The target offers this binder a long helical face with two characters: a ridge rich in acidic side chains, and beside it a greasy groove lined with isoleucines, phenylalanines and methionines, closed off at one end by a loop and the chain's last residues. The target is the phosphate signaling complex protein PhoU from Sneathia sanguinegens, possibly one domain of it. Structures and binding effects here all come from computation; nothing was measured at the bench.

Target sequence: MREKYDEKLKLLNDNLVKMGEMVKEQIANTIRIIETQNKEIAKEILQNENDINSMEKNIERLCLNLILHEQPVAKDLRTISSAFKMIIDLERIGDHATDISEIILETKKTLKNIENFKNFIAMSNKTTEMITNSINAYINKDINLANLVIKSDDEVDDLFEKIKKEMMHFQS

Starting binder sequence, 79 residues: MTRRERRRLYRKKRLELLRKMMEEIEEENGDDPDLAGEMKAMVLILAFAPGLAMIMSGGATEEDEVEALESLREAMKNR

The two are predicted to dock like this:
């Protein structure tokens, strides 16, 4: 029944937006914990990881329910498959944030502010923008926005190489 | 191997590699705490930020992330 499919797809999309917000918050918190070494932020990162993992499971269940119970056609399967890819990607970002916070909690000596932090912030802001645009492109079927996300990769690659070069010069 | 098993395996490998890199920086540069601290921060940045962008562009597997970090570690040894 198409009406039930549309209702469940709306719930899926709403949860995907919420998951994106959770992941963007983790990126912001990871910037904060690297910058400040404030170990209280690690508690927030760990709690938010639990929420992200729970949301991933909820969205996965919705996707499977759509496949099993709503008789999707090929177009619908592509829609559901895209959501699967997005939640896997978002969950991986959450994993990275948690792992960074664990390393910082284990670090006995102070990390230092680095000159290259501006490039890190720029790269992280661009990634946050890519998350928002990817989710919106998916929900709204916006091909132009999806293509913009793909092009944003070049900017991130450039910033990465800049940080990497600065690190190599730092030692010489 | 299932997707979740691969995720756990490569996440564990990546985390162990990061820990090893933190230890190596301390061993090699610990008598200059400012330098060691800056190197540690840069390793965490280079492990975190590119992974995010490569994930969002759809180009990187979990295996690719571990290999990229290993390549960075080897480059640091050859500076």
């Amino acid at each position: 029944m198409r009406e039930k499919y549309d209702e469940k797809l709306k719930l899926l999309n709403d949860n995907l937006v919420k998951m994106g917000e959770m992941v963007k918050e983790q990126i912001a918190n990871t910037i904060r914990i690297i910058e400040t070494q404030n170990k209280e932020i690690a508690k927030e990162i760990l709690q938010n990881e639990n929420d992200i993992n729970s949301m991933e499971k909820n969205i996965e269940r919705l996707c499977l329910n759509l496949i099993l119970h709503e008789q999707p056609v090929a177009k619908d399967l592509r829609t559901i498959s895209s959501a699967f890819k997005m939640i896997i990607d978002l969950e991986r970002i959450g994993d990275h944030a948690t792992d960074i916070s664990e390393i910082i909690l284990e670090t006995k000596k102070t990390l230092k502010n680095i000159e290259n932090f501006k490039n890190f912030i720029a790269m992280s802001n661009k990634t946050t923008e890519m998350i928002t645009n990817s989710i919106n492109a998916y929900i709204n079927k916006d091909i132009n926005l999806a293509n913009l996300v793909i092009k944003s990769d070049d900017e991130v690659d450039d910033l990465f190489e800049k940080i990497k070069k600065e690190m190599m010069h730092f030692q010489s | 191997m299932t997707r979740r098993e691969r995720r756990r395996l490569y996440r564990k490998k990546r985390l162990e590699l990061l820990r090893k890199m933190m230890e190596e920086i301390e061993e090699e540069n610990g008598d200059d705490p400012d330098l060691a601290g800056e190197m540690k921060a840069m390793v965490l940045i280079l492990a975190f930020a590119p992974g995010l962008a490569m994930i969002m562009s759809g180009g990187a597997t979990e295996e690719d992330e571990v290999e990229a970090l290993e390549s960075l570690r080897e480059a640091m040894k050859n500076r």

The binder folds as three helices. In helix 1, a row of arginines (R3, R4, R7, R11, R14, R19) faces target acids such as E56, E60, E91, D95 and D99. Helix 2 lays L44, I45, L46, F48 and M56 into the greasy groove. Helix 3 touches less, mainly the target's R92. Each trial makes two substitutions in the parent sequence, which is the best design so far, and is replaced only when a trial beats it.

Trial 1. The substitutions are A47R and M56R, both in helix 2. In the parent sequence, A47 sits near the target's H96 without real contact, and M56 packs against the target's M130. What do two added arginines do here?

Result: The pair is strongly disfavored by the calculation, and the parent sequence stays. The binder shifts on the target; R47 only approaches L68, R56 finds no steady partner, and helix 1 loses contacts to I103, E106 and K109. A likely reason is that long, charged side chains suit this greasy surface poorly.

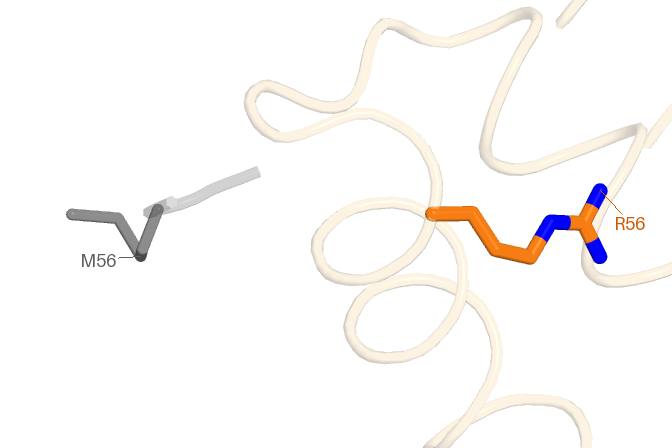
Close-up of M56R, old side chain gray and new one orange, with the old binder laid onto the new pose; no target residue, which would be blue, is close enough to be drawn. These views use one predicted model apiece and draw its polar contacts as dashes; the description keeps to bonds found in a majority of the models.

Trial 2. The substitutions are R14I in helix 1 and L46H in helix 2. R14 packs on the target's H96 and forms a salt bridge with D99, while L46 packs on F160, I163 and K164. Can the interface absorb both?

Result: It underperforms the parent sequence in silico by a wide margin, and is not carried forward. The model settles on no reliable placement, so there are no new contacts to read. Isoleucine cannot pair with D99, which may be part of the cost, but the two changes are not separated.

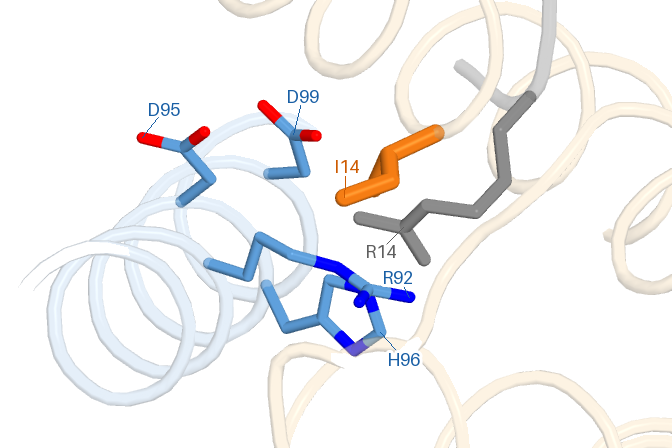
Close-up of R14I laid onto the earlier design's pose, with target residues R92, D95, H96 and D99.

Trial 3. The substitutions are R14S and E38V. R14 has the same H96 and D99 contacts as before; E38, in helix 2, lies against the target's I114 and F170. What follows from a short polar residue at 14 and a nonpolar one at 38?

Result: By the model, this variant is much less likely to bind, and the parent sequence is kept. Again no dependable pose emerges. Serine is too short to replace arginine's charged reach, a plausible but unisolated cause.

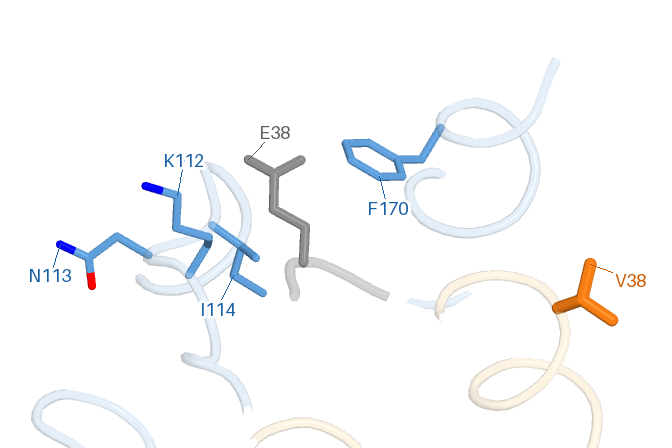
Close-up of E38V laid onto the earlier design's pose, with target residues K112, N113, I114 and F170.

Trial 4. The substitutions are I25V, at a helix 1 position with no steady target contact, and E38K, which reverses the charge beside I114 and F170. Does the reversal matter?

Result: Computed binding is essentially unchanged, so the parent sequence stands. K38 packs on the target's N113 and F170, and its backbone H-bonds to N116. Lysine's long carbon chain probably keeps up the contact with F170 that glutamate made.

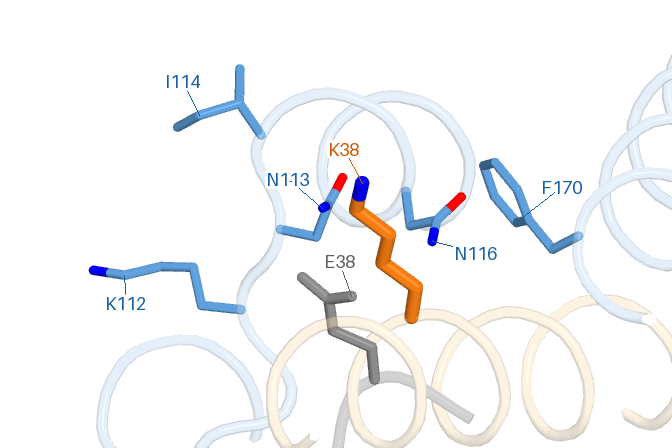
Close-up of E38K, with target residues K112, N113, I114, N116 and F170.

Trial 5. The substitutions are I55T, near the end of helix 2, and E62L, at the start of helix 3. I55 packs on the target's D89, R92 and I93; E62 packs on R92. How does the pair fare?

Result: It outperforms the parent sequence in silico, and both substitutions are carried forward. T55 now has a backbone H-bond to K85, L62 still packs on R92, and R14 gains an H-bond to H96, while R79 lets go of Q171. These modest exchanges do not clearly explain the gain, nor show which substitution supplies it.

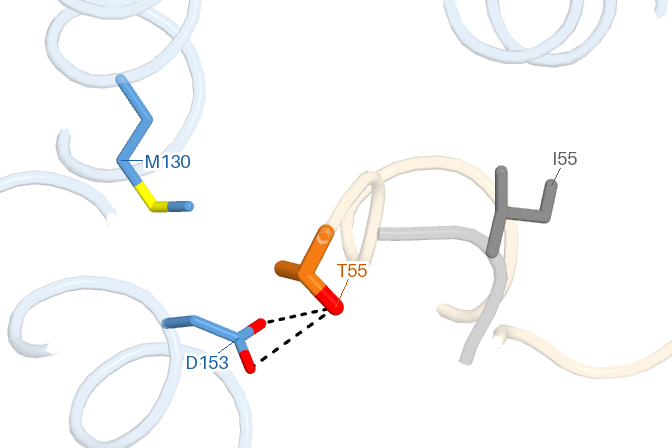
Close-up of I55T, with the old binder laid onto the new pose and target residues M130 and D153.

Trial 6. The substitutions are R11H and E65H. In the new parent sequence, R11 forms salt bridges with the target's E49, D95 and D99, and E65, in helix 3, pairs with R92 and H-bonds to H96. Can histidine stand in for both?

Result: The calculation disfavors it heavily, and the parent sequence remains. H11 keeps only D99, and H65 merely sits near H96. Other contacts to E91 and R92 also disappear, although L72 and R79 gain some. Losing glutamate's charge opposite R92 is a plausible cost, but the pair is not separated.

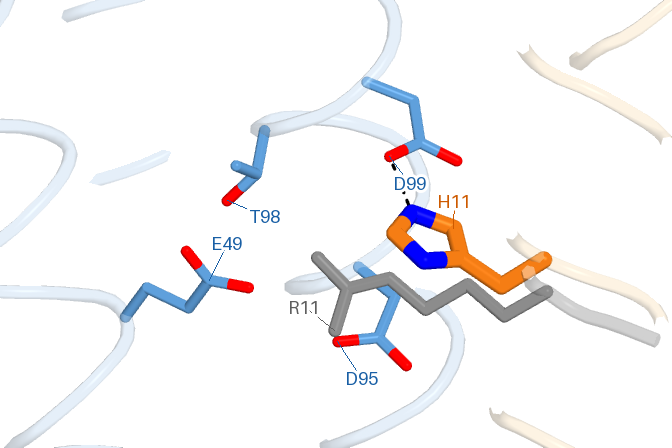
Close-up of R11H, with target residues E49, D95, T98 and D99.

Trial 7. The substitutions are L44F and F48N in helix 2. L44 packs on the target's I34, I100 and I103; F48 is buried among I27, T30, I93, H96, A97, I100 and F120. What happens when one side chain grows and the other turns small and polar?

Result: Computed binding goes down sharply, and the parent sequence is retained. The model gives no trustworthy pose. Asparagine is a poor match for a mostly nonpolar pocket, which probably contributes.

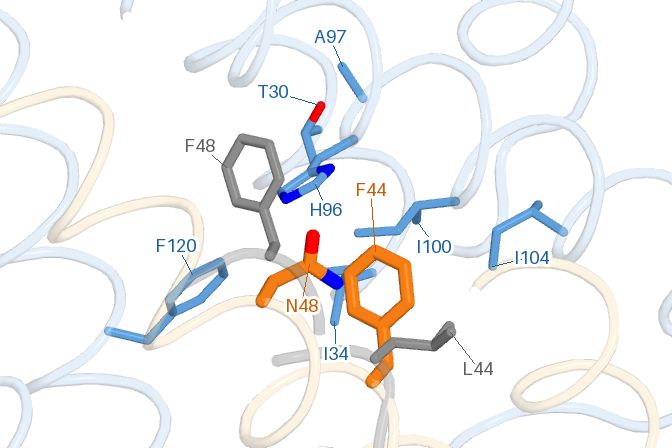
Close-up of F48N and L44F laid onto the earlier design's pose, with target residues T30, I34, H96, A97, I100, I104 and F120.

Trial 8. The substitutions are L15Y and E38I. L15, in helix 1, packs on the target's D99 and I103, and E38 on I114 and F170. Are a larger aromatic and a branched nonpolar residue accepted?

Result: The variant is far less likely to bind, by the model, and is dropped. No placement is reliable enough to show new contacts. Tyrosine's extra bulk may not fit where leucine did, but that remains a guess.

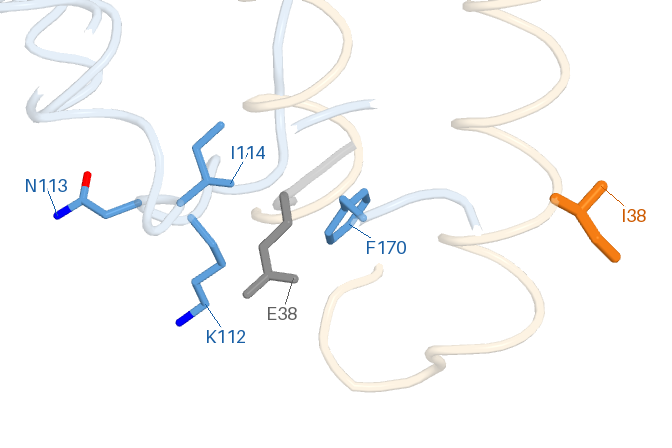
Close-up of E38I laid onto the earlier design's pose, with target residues K112, N113, I114 and F170.

Trial 9. The substitutions are T61L, in the loop before helix 3, and L72M, within that helix. T61 only approaches the target's R92, and L72 has no steady contact. Do changes at such quiet positions register?

Result: They are disfavored by the calculation, and the parent sequence is unchanged. L61 touches nothing steadily and M72 only comes near M167. The contacts do not explain the drop.

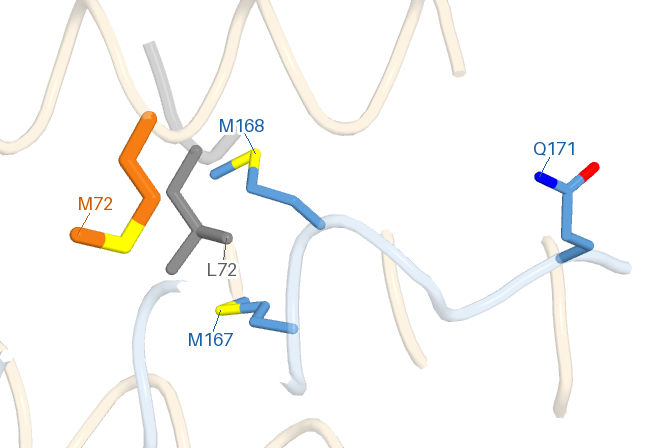
Close-up of L72M, with target residues M167, M168 and Q171.

Trial 10. The substitutions are R4M and R19I, in helix 1. R4 forms salt bridges with the target's E56 and E60 and packs on K57; R19 forms them with E102 and E106 and packs on I103 and E106. What if both positions become nonpolar?

Result: The variant underperforms the parent sequence in silico, and goes no further. M4 is merely near E91, I19 merely near I103 and E106, and R3 loses its contacts to E60 and I88. Uncharged side chains cannot form salt bridges with these acids, which likely accounts for some of the loss.

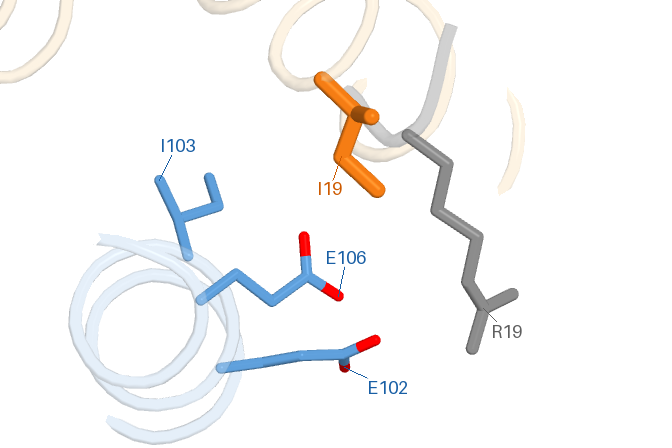
Close-up of R19I, with target residues E102, I103 and E106.

Trial 11. The substitutions are R14S and A49L. R14 packs on and H-bonds to the target's H96; A49, in helix 2, packs on M123 and F160. Is there room for a larger residue at 49?

Result: Computed binding falls by a large amount, so the parent sequence holds. The binder shifts: S14 has no steady contact, L49 packs on M123 and S124, and R3 loses its salt bridges with E56, E60 and E91, despite new greasy contacts from helix 2. Leucine's size may push the helix out of place.

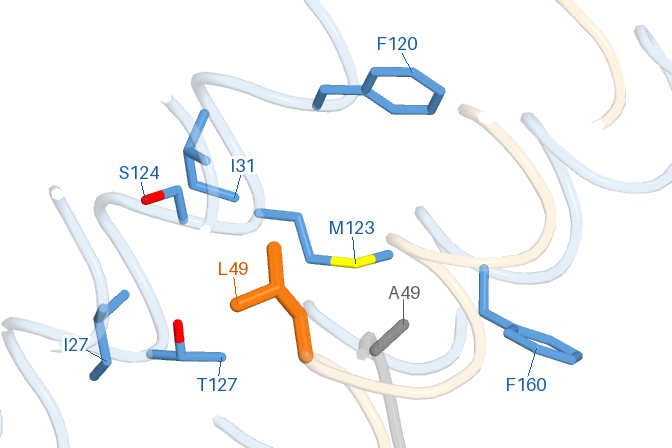
Close-up of A49L, with target residues I27, I31, F120, M123, S124, T127 and F160.

Trial 12. The substitutions are E38L and T55S. E38 packs on the target's I114 and F170, and T55 has its backbone H-bond to K85. What do these two swaps do?

Result: The model rates the variant less likely to bind, and the parent sequence stays in place. L38 packs on N116 and F170, while S55 only comes near K85 and D89. The lost H-bond could matter, but such small changes explain little.

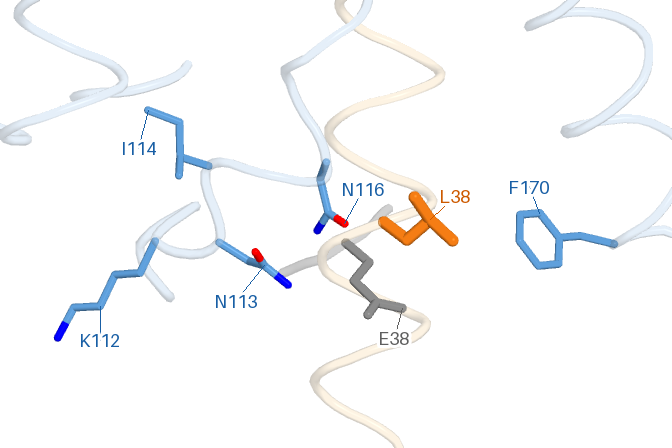
Close-up of E38L, with target residues K112, N113, I114, N116 and F170.

Trial 13. The substitutions are A41R and P50Q, in helix 2. A41 is near the target's L111 and K112 without firm contact; P50 packs on F160. What does a long side chain at 41 find?

Result: The pair is favored by the calculation, by a large margin, and both substitutions enter the parent sequence. The side chain of R41 H-bonds to the backbone of I34, E35, L111 and K112 and packs on I34, L111, I114 and F117. Q50 still packs on F160. R41 probably fills space that alanine leaves empty, though P50Q is not tested apart from it.

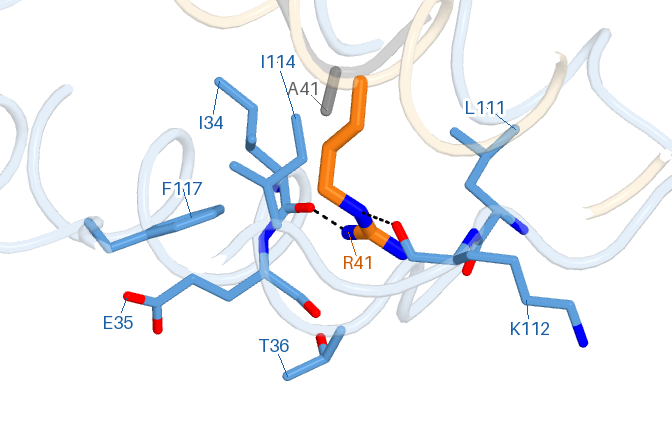
Close-up of A41R, with target residues I34, E35, T36, L111, K112, I114 and F117.

Trial 14. The substitutions are R41F and A49S. R41 has the contacts just described, and A49 packs on the target's F120, M123 and F160. Does position 41 need an arginine?

Result: Computed binding holds level, so the parent sequence is kept. F41 packs on I34, K112, N113, I114 and F117, and S49 keeps M123 and F160. Phenylalanine's broad nonpolar surface may make up for the lost H-bonds.

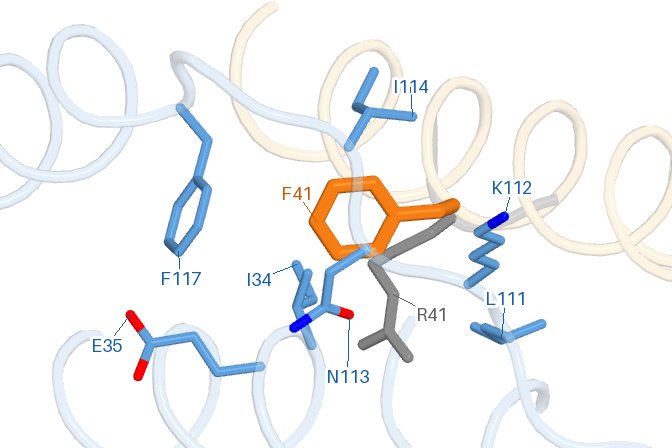
Close-up of R41F, with target residues I34, E35, L111, K112, N113, I114 and F117.

Trial 15. The substitutions are E38N and A75L. E38 packs on the target's K112, I114 and F170; A75, in helix 3, only nears M168. What is the balance?

Result: The variant is neither favored nor disfavored by the calculation, and the parent sequence continues. N38 keeps only I114, while L75 packs on M168. The larger leucine may offset what the shorter asparagine gives up.

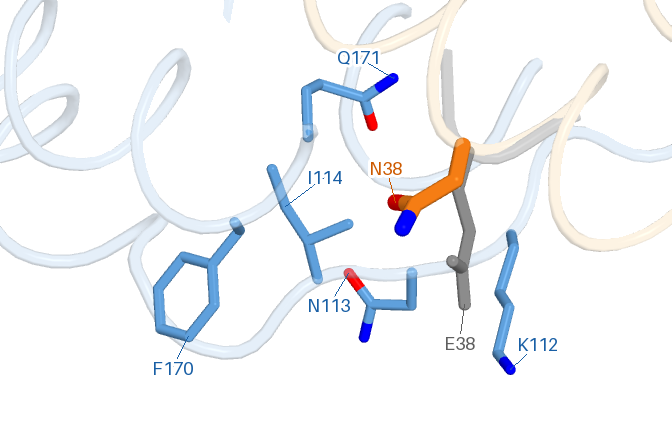
Close-up of E38N, with target residues K112, N113, I114, F170 and Q171.

Trial 16. The substitutions are L35A and S57A, in helix 2. L35 packs on the target's F170, and S57 H-bonds to D153 and D157. How much do these contacts count for?

Result: The model sees no real difference, and the parent sequence is not replaced. A35 touches nothing steadily, and A57 has only a backbone H-bond to D153. The trimmed contacts probably contribute little in this design.

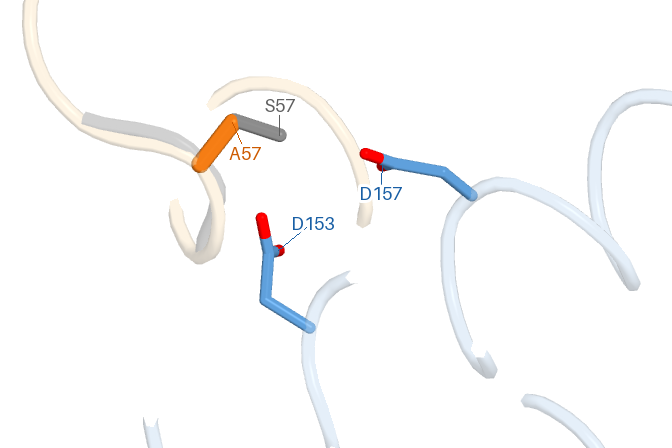
Close-up of S57A, with target residues D153 and D157.

Trial 17. The substitutions are R11E and F48M. R11 forms salt bridges with the target's E49, D99 and E102; F48 packs on I27, T30, H96, A97, I100 and F120. Can a reversed charge and a non-aromatic residue be tolerated together?

Result: In silico, the variant performs about as well as the parent sequence, which therefore stays. M48 keeps every F48 contact but I27, plausibly because methionine is also large and nonpolar. E11 sits near the like-charged E49, D95 and D99, and the contacts do not show why that costs nothing.

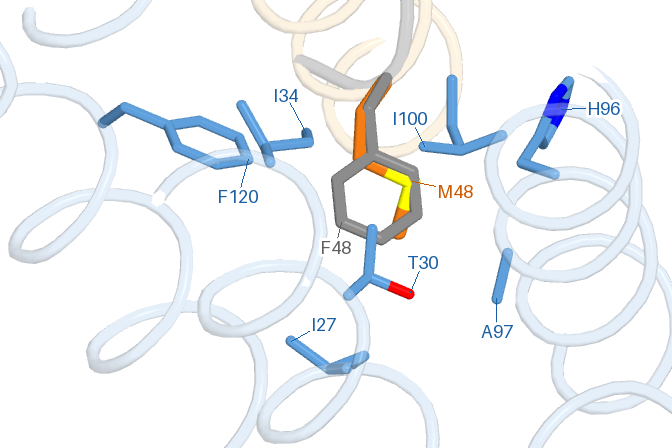
Close-up of F48M, with target residues I27, T30, I34, H96, A97, I100 and F120.

The overall best is the design from trial 13, which carries I55T, E62L, A41R and P50Q. Its computed binding is far better than the starting design's.

Final binder sequence: MTRRERRRLYRKKRLELLRKMMEEIEEENGDDPDLAGEMKRMVLILAFAQGLAMTMSGGATLEDEVEALESLREAMKNR

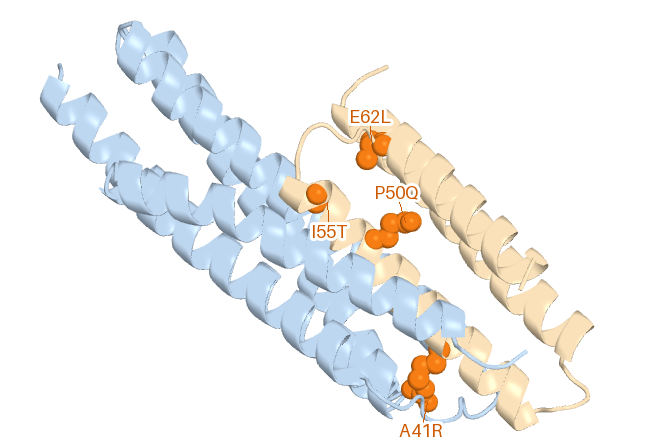
The whole final complex, target pale blue and binder pale orange, with the side chains that differ from the start as orange spheres.

What, then, does this target want from a binder? The predictions favor a large, nonpolar side chain at 48, in the pocket around I100 and F120: F and M score alike, while N fails alongside L44F. At 41 they favor a long or broad side chain reaching I34, I114 and F117; R and F serve equally, and A appears weaker, though P50Q arrived with A41R. Position 49 takes A or S, and L looks too large, with the doubt that R14S accompanied it.

Along the acidic ridge, the predictions favor keeping R4 and R19, which were weakened only as a pair, and R14, whose replacements by I and S all sit in losing pairs. Position 11 is less strict: E is tolerated there, so the heavy loss with R11H and E65H may owe more to E65, which faces R92.

At 38, E, K and N are about equal, while V, I and L appear only in losing pairs, so a polar residue is the safer choice. L35 and S57 can be trimmed to A together at no predicted cost. Best avoided are arginines at 47 and 56, tested only together, and histidine at 46, tested only with R14I.